# Designing a minibinder against a Streptomyces lipoprotein

How can a small helical protein grip a surface that mixes aromatic rings, exposed backbone and charges of both signs? That is the problem posed by this site on a Streptomyces lipoprotein, where a helical stretch lies beside a loop. All structures and binding effects here are computed, not measured.

Target sequence: MSRVLPAGRRLRWMTAVVVPALLSPLAGCSSSSTAVEACMAKQADSVSSTDLTGTYAGEGDAKGTTITLTSTDGRPGGTVTVHRWPTGDWYKSELGAEFNGSGTWSVRSGTGSDAHARVRLSLTEPRTFLNGDTLDKLSIAKGAGQTYLYEDDDPDVCPKFRLKMTTSRH

Starting minibinder: MSLEELKEILREFIRNRENEEPKEELKKVLEERKEKKEKGWFGKEEEIIMKVLLKKLEKKKKEGFDVDEAIEITKEILGQ

Folding the sequences together gives this model.
């Protein structure tokens, strides 16, 4: 393979000057936003609940999963339904590996060193879950006409559990 | 005491590693649930929550927490 020759030569001076926008993943890939942005969109610091309203279809590990967020006037959230949502380890023997459910959601801006916005779910159907027993906290990526919800994980890779908005409703 | 209040107390107990005061509150709550079961007011959702609580308590015991009394009451509620 010829990759040995071009890499050594381009890296000396032209790569440092000419290709910061194209190949600067080395310069920019020390941040988690680079991996998220590469596969989805820019991680959101602040979004309104109306911007998040819609139906989302799962990709990656979330394939076959859906979530629908409906906004409630005067609130930073509303009602949620989930389909084929991961049950988690605690309840799997009682409810199966996936479940259909509903409840409420809210969105909050980040604070301090964690500046990014988050969606929080409060699943009230089924009524069995304690907080944190299933996936109930999602990060938001938004940009270029795309909106995603995703589970935080290794910041250096594309989040495996991610959901892309397919139907926007206001 | 409602199901949501039970869930909140259990959440606080499971999260709290220093359990002296919450431990007594948990015991009181579990005894109330035992009485509800004996009176036939115990639903399937409460049973599932108690089964999961038992799993969480067994894990806490393996981690060295003093939860033997809570485990005993929870097993009694479940008929185990």
């Amino acid at each position: 393979m010829s990759r040995v020759l071009p890499a050594g030569r381009r890296l000396r001076w032209m790569t440092a000057v000419v290709v910061p926008a194209l190949l600067s993943p080395l310069a920019g890939c020390s941040s988690s936003s680079t991996a998220v942005e590469a596969c989805m969109a820019k991680q959101a610091d602040s979004v309104s609940s109306t911007d998040l309203t819609g139906t989302y279809a799962g990709e990656g590990d979330a394939k076959g999963t859906t979530i629908t967020l409906t906004s409630t006037d005067g609130r930073p959230g509303g009602t949620v339904t989930v389909h084929r949502w991961p049950t988690g380890d605690w309840y799997k023997s009682e409810l199966g590996a996936e479940f259909n459910g509903s409840g409420t959601w809210s969105v909050r801006s980040g604070t301090g060193s964690d500046a990014h916005a988050r969606v929080r779910l409060s699943l009230t159907e089924p009524r069995t879950f304690l907080n944190g027993d299933t996936l109930d906290k999602l990060s938001i990526a938004k940009g270029a006409g795309q909106t995603y919800l995703y589970e935080d994980d290794d910041p250096d890779v594309c989040p495996k559990f991610r959901l892309k908005m397919t139907t926007s409703r206001h | 005491m409602s199901l949501e209040e039970l869930k909140e107390i259990l959440r606080e107990f499971i999260r709290n590693r220093e359990n002296e005061e919450p431990k007594e509150e948990l015991k009181k709550v579990l005894e109330e649930r035992k009485e509800k079961k004996e009176k036939g007011w115990f639903g399937k959702e409460e049973e599932i929550i108690m089964k999961v609580l038992l799993k969480k308590l067994e894990k806490k015991k393996k981690e060295g927490f003093d939860v033997d009394e809570a485990i005993e009451i929870t097993k009694e509620i479940l008929g185990q």

Each mutant is made from, and compared with, the best design so far, called the parent. The binder has 80 residues, and every residue numbered higher belongs to the target.

## 1. Mutant L10W, K51D

Binder Leu10, in helix 1, grazes the target's Leu130, while Lys51, in helix 3, forms a salt bridge with Glu94. What follows from L10W and K51D?

Result: The pair is predicted to impair binding severely, leaving no reliable model of the complex. Aspartate probably turns attraction to Glu94 into repulsion, and tryptophan may be too bulky. The starting design remains the parent.

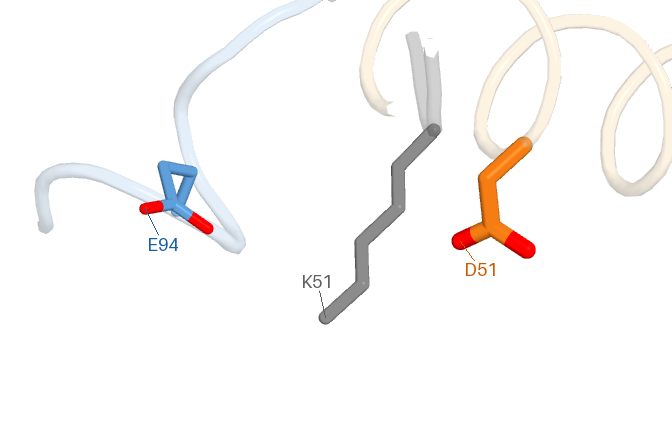
K51D beside target Glu94, with the old side chain gray, the new one orange and the target blue. Here and below, any dashes link polar atoms that lie close in one sampled model; some don't hold up in repeat predictions, and the text doesn't count them.

## 2. Mutant V52A, K55R, K56R

In helix 3, binder Val52 rests against target Trp90 and Tyr91. Lys55 and Lys56 both lie on Trp90. Lys55 also hydrogen-bonds to its backbone and to Ser93, while Lys56 pairs with Asp133. How do V52A, K55R and K56R fare?

Result: This mutant is predicted to bind far more weakly and is dropped. Its placement is uncertain. Alanine offers the rings less surface, and arginine, though still positive, may not fit where lysine does.

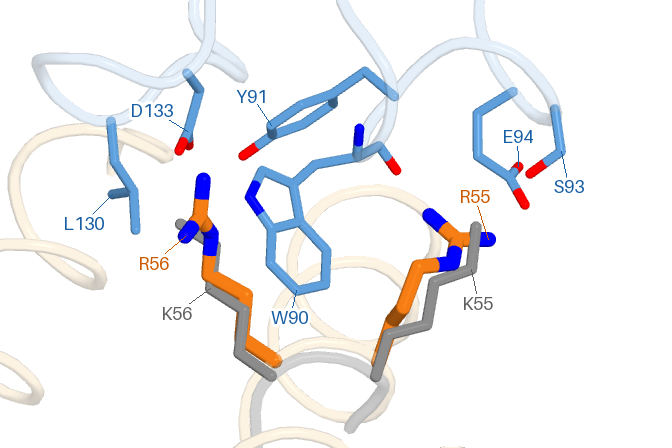
K55R and K56R, overlaid on the parent's pose, near target Trp90, Ser93 and Asp133.

## 3. Mutant L10I, F42M, I49L

Binder Leu10 only brushes target Leu130, loop residue Phe42 has no lasting target contact, and Ile49, in helix 3, sits against Thr128. What do L10I, F42M and I49L do?

Result: Together they are predicted to improve binding, and this mutant becomes the parent. Ile10 and Leu49 both pack against Leu130, and the backbone of Leu49 hydrogen-bonds to Thr128. Met42 makes no steady contact. Binder Lys7 now touches Phe129, while Glu45 trades its packing on Thr128 for contact with Pro126 and a hydrogen bond to the Arg127 backbone. Better nonpolar cover of Leu130 is a plausible cause, though no substitution is isolated.

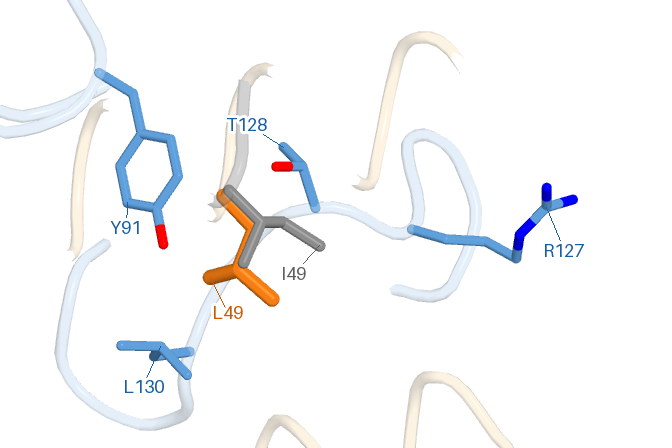
I49L among target Tyr91, Arg127, Thr128 and Leu130.

## 4. Mutant L3K, R17F, E35K

Binder Leu3, in helix 1, leans on target Arg127. Arg17, in a loop, and Glu35, in helix 2, have no steady target partners. What is the effect of L3K, R17F and E35K?

Result: Binding is predicted to be greatly impaired, with no dependable pose, so the parent stays. Lys3 would put a positive charge beside Arg127, although the other substitutions could also disturb the binder's fold.

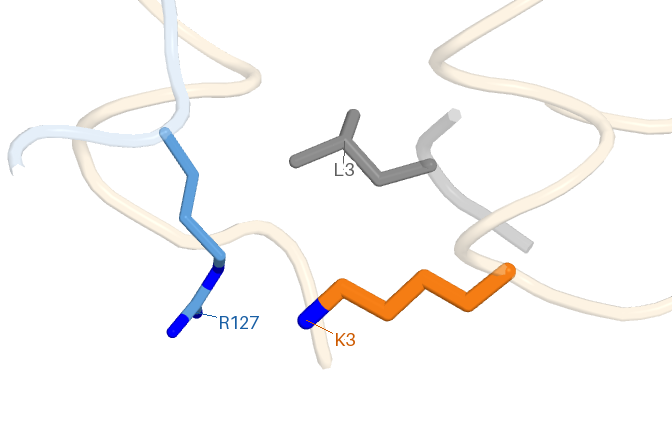
L3K, overlaid on the parent's pose, beside target Arg127.

## 5. Mutant L3A, R11N

Along helix 1, binder Leu3 contacts target Arg127 and Arg11 contacts Asn131. How does the interface respond to L3A and R11N?

Result: Much weaker binding is predicted, and neither substitution is kept. Asn11 touches Leu130 and Asn131 and hydrogen-bonds to the latter's backbone, but Ala3 loses hold of the target. Binder Glu45 and Leu49 settle against Thr128, while Glu45 loses its Pro126 contact and its backbone bond to Thr128. Lys7 no longer bonds to Arg127. The losses around Arg127 seem to outweigh the gains.

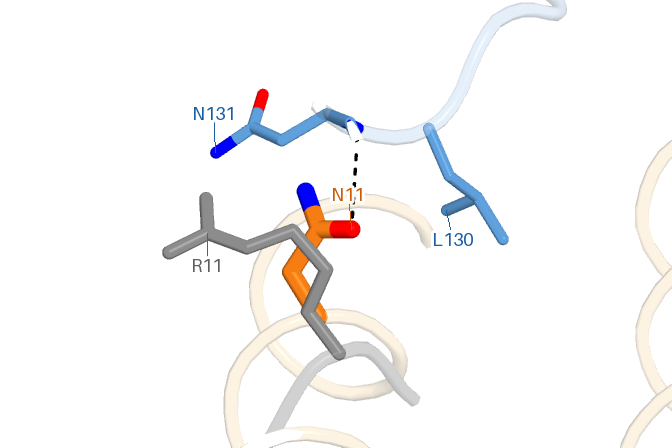
R11N next to target Leu130 and Asn131.

## 6. Mutant L3F, W41E

Binder Leu3 lies against target Arg127, and loop residue Trp41 has no persistent contact with the target. What happens with L3F and W41E?

Result: The mutant is predicted to bind more tightly and takes over as parent. Phe3 reaches both Arg127 and Thr128, while Glu41 makes no steady contact. Binder Lys7 stops packing on Phe129, and Leu49 gives up its backbone bond to Thr128. An aromatic face suits arginine's flat, positive group, which may explain the gain, but W41E could contribute indirectly.

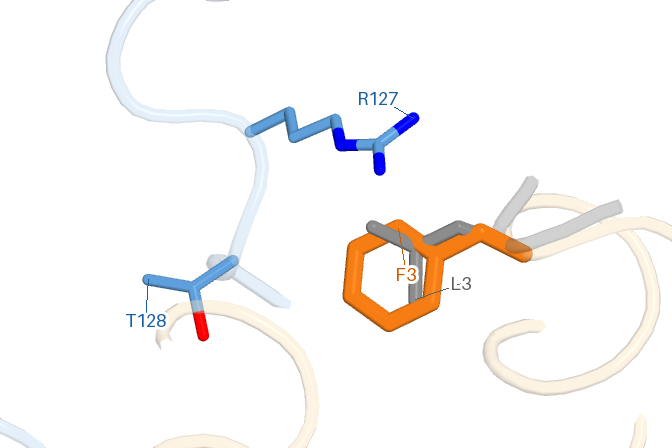
L3F beside target Arg127 and Thr128.

## 7. Mutant K7M, K55T

Binder Lys7, in helix 1, hydrogen-bonds to the backbone of target Arg127 and Phe129 and lies along Leu130. Lys55 bonds to Trp90 and Ser93. What comes of K7M and K55T?

Result: These substitutions are predicted to impair binding sharply and are discarded. No trustworthy pose emerges. Methionine cannot donate side-chain hydrogen bonds, and threonine is probably too short to replace Lys55.

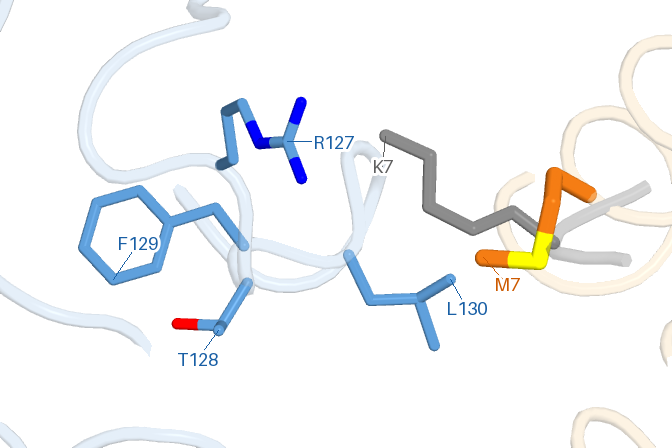
K7M by the target loop from Arg127 to Leu130.

## 8. Mutant M1P, I9A, K36M

Binder Met1 at the chain's start, Ile9 in helix 1 and Lys36 in helix 2 all lack steady target contacts. What do M1P, I9A and K36M change?

Result: The mutant is predicted to bind more weakly, so the parent stands. The new residues also lack steady contacts, but binder Arg11 loses touch with Asn131. The contacts do not readily explain this indirect effect.

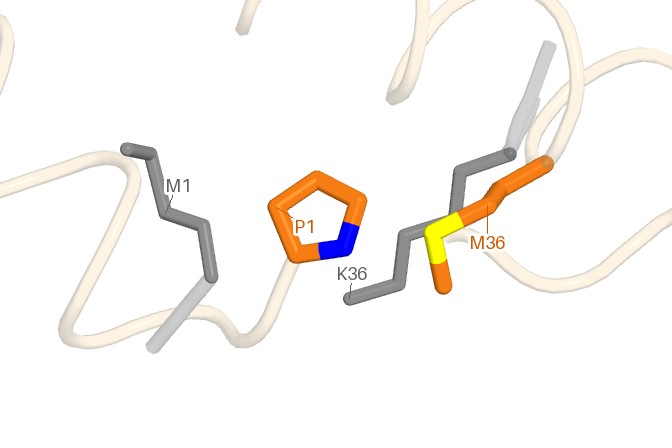
M1P and K36M, with no target residue near enough to draw.

## 9. Mutant E4Y, I10W

In helix 1, binder Glu4 skims target Arg127 and Ile10 nestles against Leu130. How do E4Y and I10W affect binding?

Result: They are predicted to impair it heavily, giving no convincing complex, and are not retained. Both mutants carrying Trp10 fare badly, suggesting limited room near Leu130, though each includes another substitution.

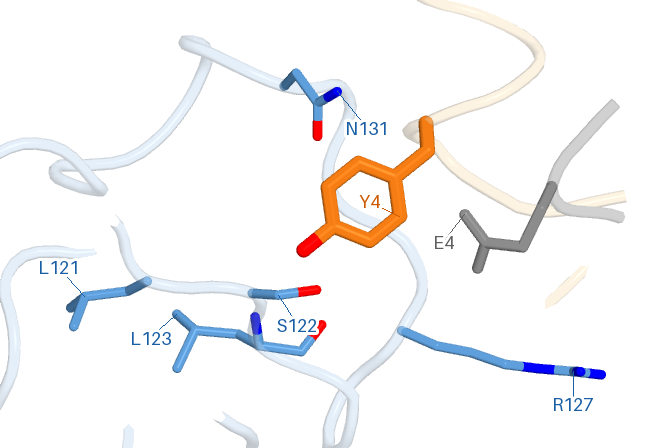
E4Y, overlaid on the parent's pose, with target Leu121, Ser122, Leu123, Arg127 and Asn131.

## 10. Mutant F3L, L49I

Binder Phe3 covers target Arg127 and Thr128, and Leu49 meets Leu130. What do F3L and L49I, both starting residues, do in this parent?

Result: Weaker binding is predicted, so Phe3 and Leu49 stay. Leu3 touches only Arg127, and Ile49 contacts Thr128 instead of Leu130. Binder Glu45 loses hydrogen bonds to Arg127 and Thr128. This supports the value of Phe3 and Leu49 as a pair without dividing the credit.

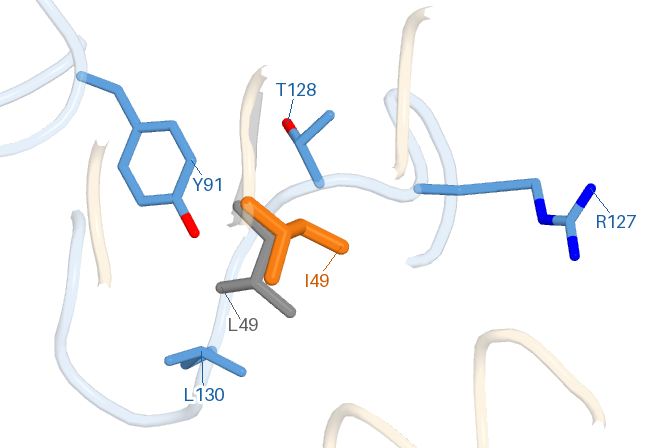
L49I with target Tyr91, Arg127, Thr128 and Leu130.

## 11. Mutant K7I, E45R, L49Q

Binder Lys7 bonds to the target loop's backbone, and Leu49 packs against Leu130. Glu45, in helix 3, sits near the like-charged Glu125, forms a salt bridge with Arg127 and hydrogen-bonds to Arg127 and Thr128. What results from K7I, E45R and L49Q?

Result: The mutant is predicted to bind far more weakly, with no well-defined pose, and is set aside. Each substitution could hurt: isoleucine removes a hydrogen-bond donor, arginine confronts Arg127, and glutamine makes a nonpolar contact polar.

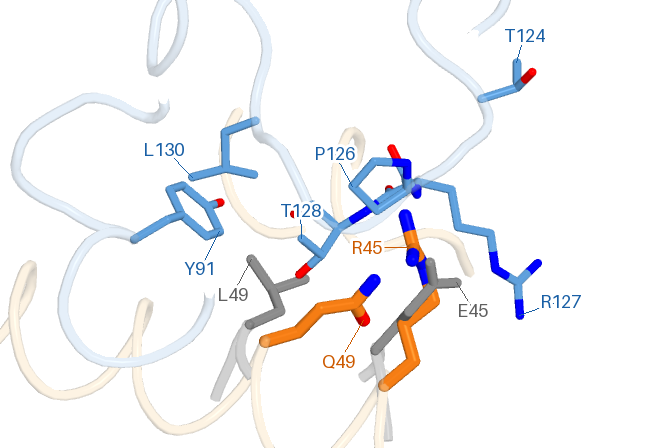
E45R and L49Q, overlaid on the parent's pose, near target Arg127, Thr128 and Leu130.

## 12. Mutant F3D, K56Q

Binder Phe3 rests on target Arg127 and Thr128. Lys56 touches Trp90 and Leu130 and pairs with Asp133. How does a mutant with F3D and K56Q behave?

Result: Binding is predicted to be badly impaired and the pose is unresolved, so the parent is unchanged. Aspartate could attract Arg127 but lacks the ring's broad surface, and neutral glutamine cannot keep the salt bridge to Asp133.

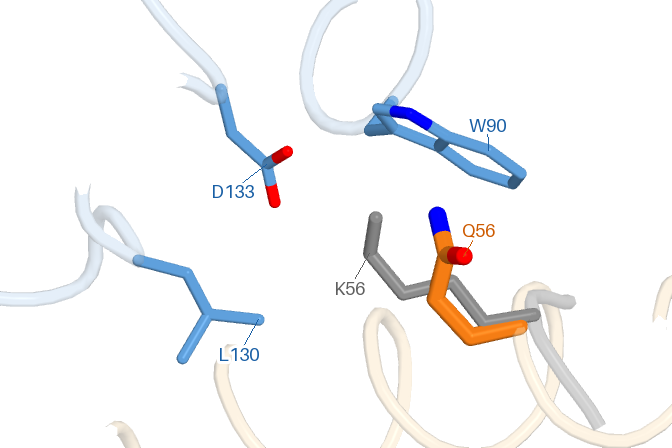
K56Q, overlaid on the parent's pose, with target Trp90, Leu130 and Asp133.

## 13. Mutant R11D, E45R, K51D

Binder Arg11 touches target Asn131, while Glu45 and Lys51 form salt bridges with Arg127 and Glu94, respectively. What follows from the charge reversals R11D, E45R and K51D?

Result: The combination is predicted to bind much more weakly and is not adopted. No pose is credible. Both salt bridges would become like-charge pairs, which probably outweighs any attraction of Arg45 to Glu125.

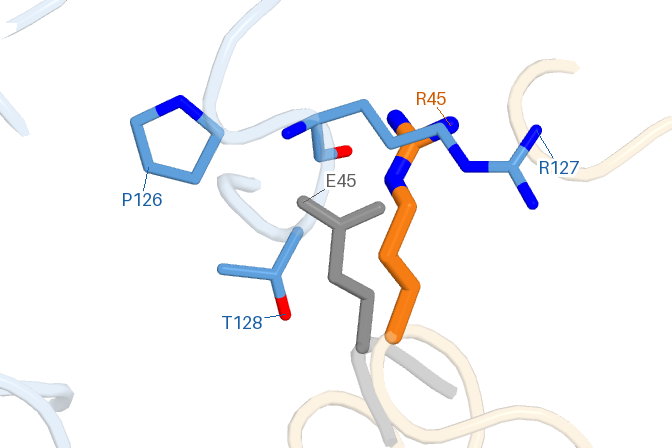
E45R, overlaid on the parent's pose, beside target Pro126, Arg127 and Thr128.

## 14. Mutant F3S, K7R

Binder Phe3 packs against target Arg127 and Thr128, and Lys7 bonds to the backbone of Arg127 and Phe129. What do F3S and K7R bring?

Result: They are predicted to impair binding greatly, with no reliable placement, and the parent is kept. Serine offers little packing surface. Arginine can donate hydrogen bonds but may be too large here; this mutant cannot separate the two effects.

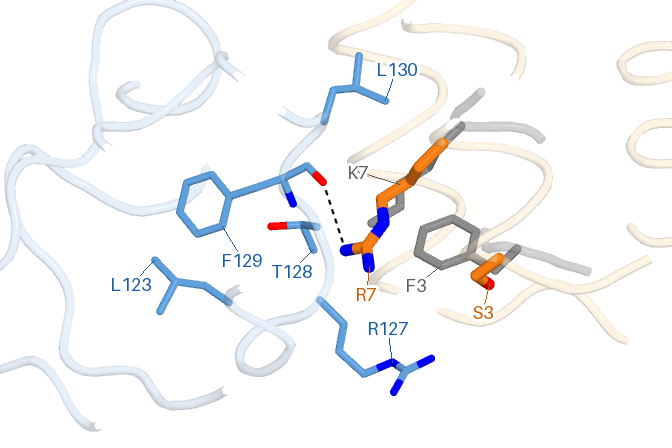
K7R and F3S near target Arg127, Thr128, Phe129 and Leu130.

## 15. Mutant E4P, K7Q

Binder Glu4 lightly touches target Arg127, while Lys7 bonds to the loop's backbone and contacts Leu130. What is the effect of E4P and K7Q?

Result: Predicted binding is essentially unchanged, and the parent stays. Pro4 still grazes Arg127, and proline is often tolerated in a helix's first turn. Gln7 keeps the Phe129 hydrogen bond and Leu130 contact but loses the bond to Arg127. Binder Glu45 no longer lies close to Glu125, which may compensate. Position 7 apparently can do without a positive charge.

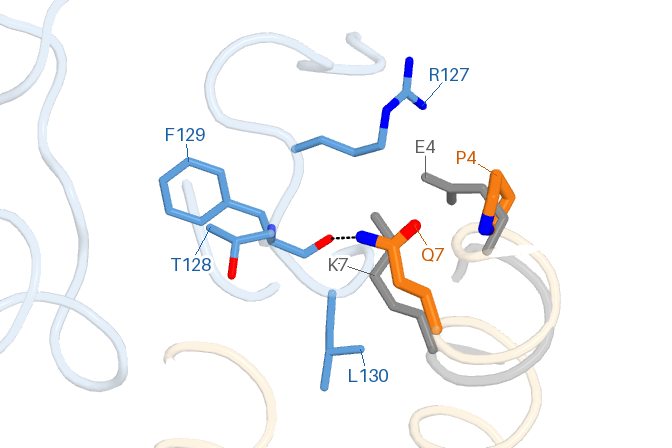
K7Q and E4P by target Arg127, Thr128, Phe129 and Leu130.

## The resulting design

Mutant 6 is the best overall, carrying L3F, L10I, W41E, F42M and I49L. It is predicted to bind far more tightly than the starting design, with a confidently modelled interface.

Final sequence: MSFEELKEIIREFIRNRENEEPKEELKKVLEERKEKKEKGEMGKEEEILMKVLLKKLEKKKKEGFDVDEAIEITKEILGQ

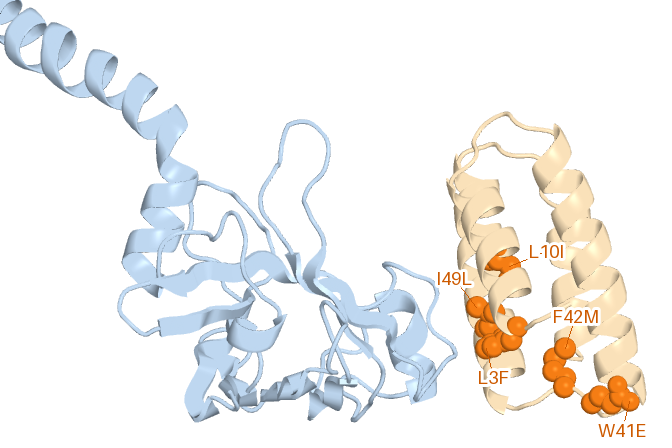
The final complex, with the target pale blue, the binder pale orange and side chains that differ from the start as orange spheres.

## What this target wants from a binder

Because substitutions come in groups, preferences at single positions are inferences. Against the target loop, the predictions favor an aromatic ring at binder position 3, covering Arg127 and Thr128, and medium-sized nonpolar side chains, Ile10 and Leu49, on Leu130. Position 7 suits a slender hydrogen-bond donor, lysine or glutamine. Glu45 complements Arg127, and Arg11 reaches Asn131.

Against the target's helical stretch, they favor keeping binder Ile48 and Val52 on Tyr91, Lys51 opposite Glu94, and Lys55, Lys56 and Lys59 along Trp90, with Lys56 also pairing with Asp133. Ile48 and Lys59 are never varied, so their case rests on modelled contacts alone.

The predictions argue against small or charged residues at position 3, nonpolar ones at 7, tryptophan at 10, and charge reversals at 45 or 51. Even swapping lysine for arginine, or changing residues away from the interface, calls for caution.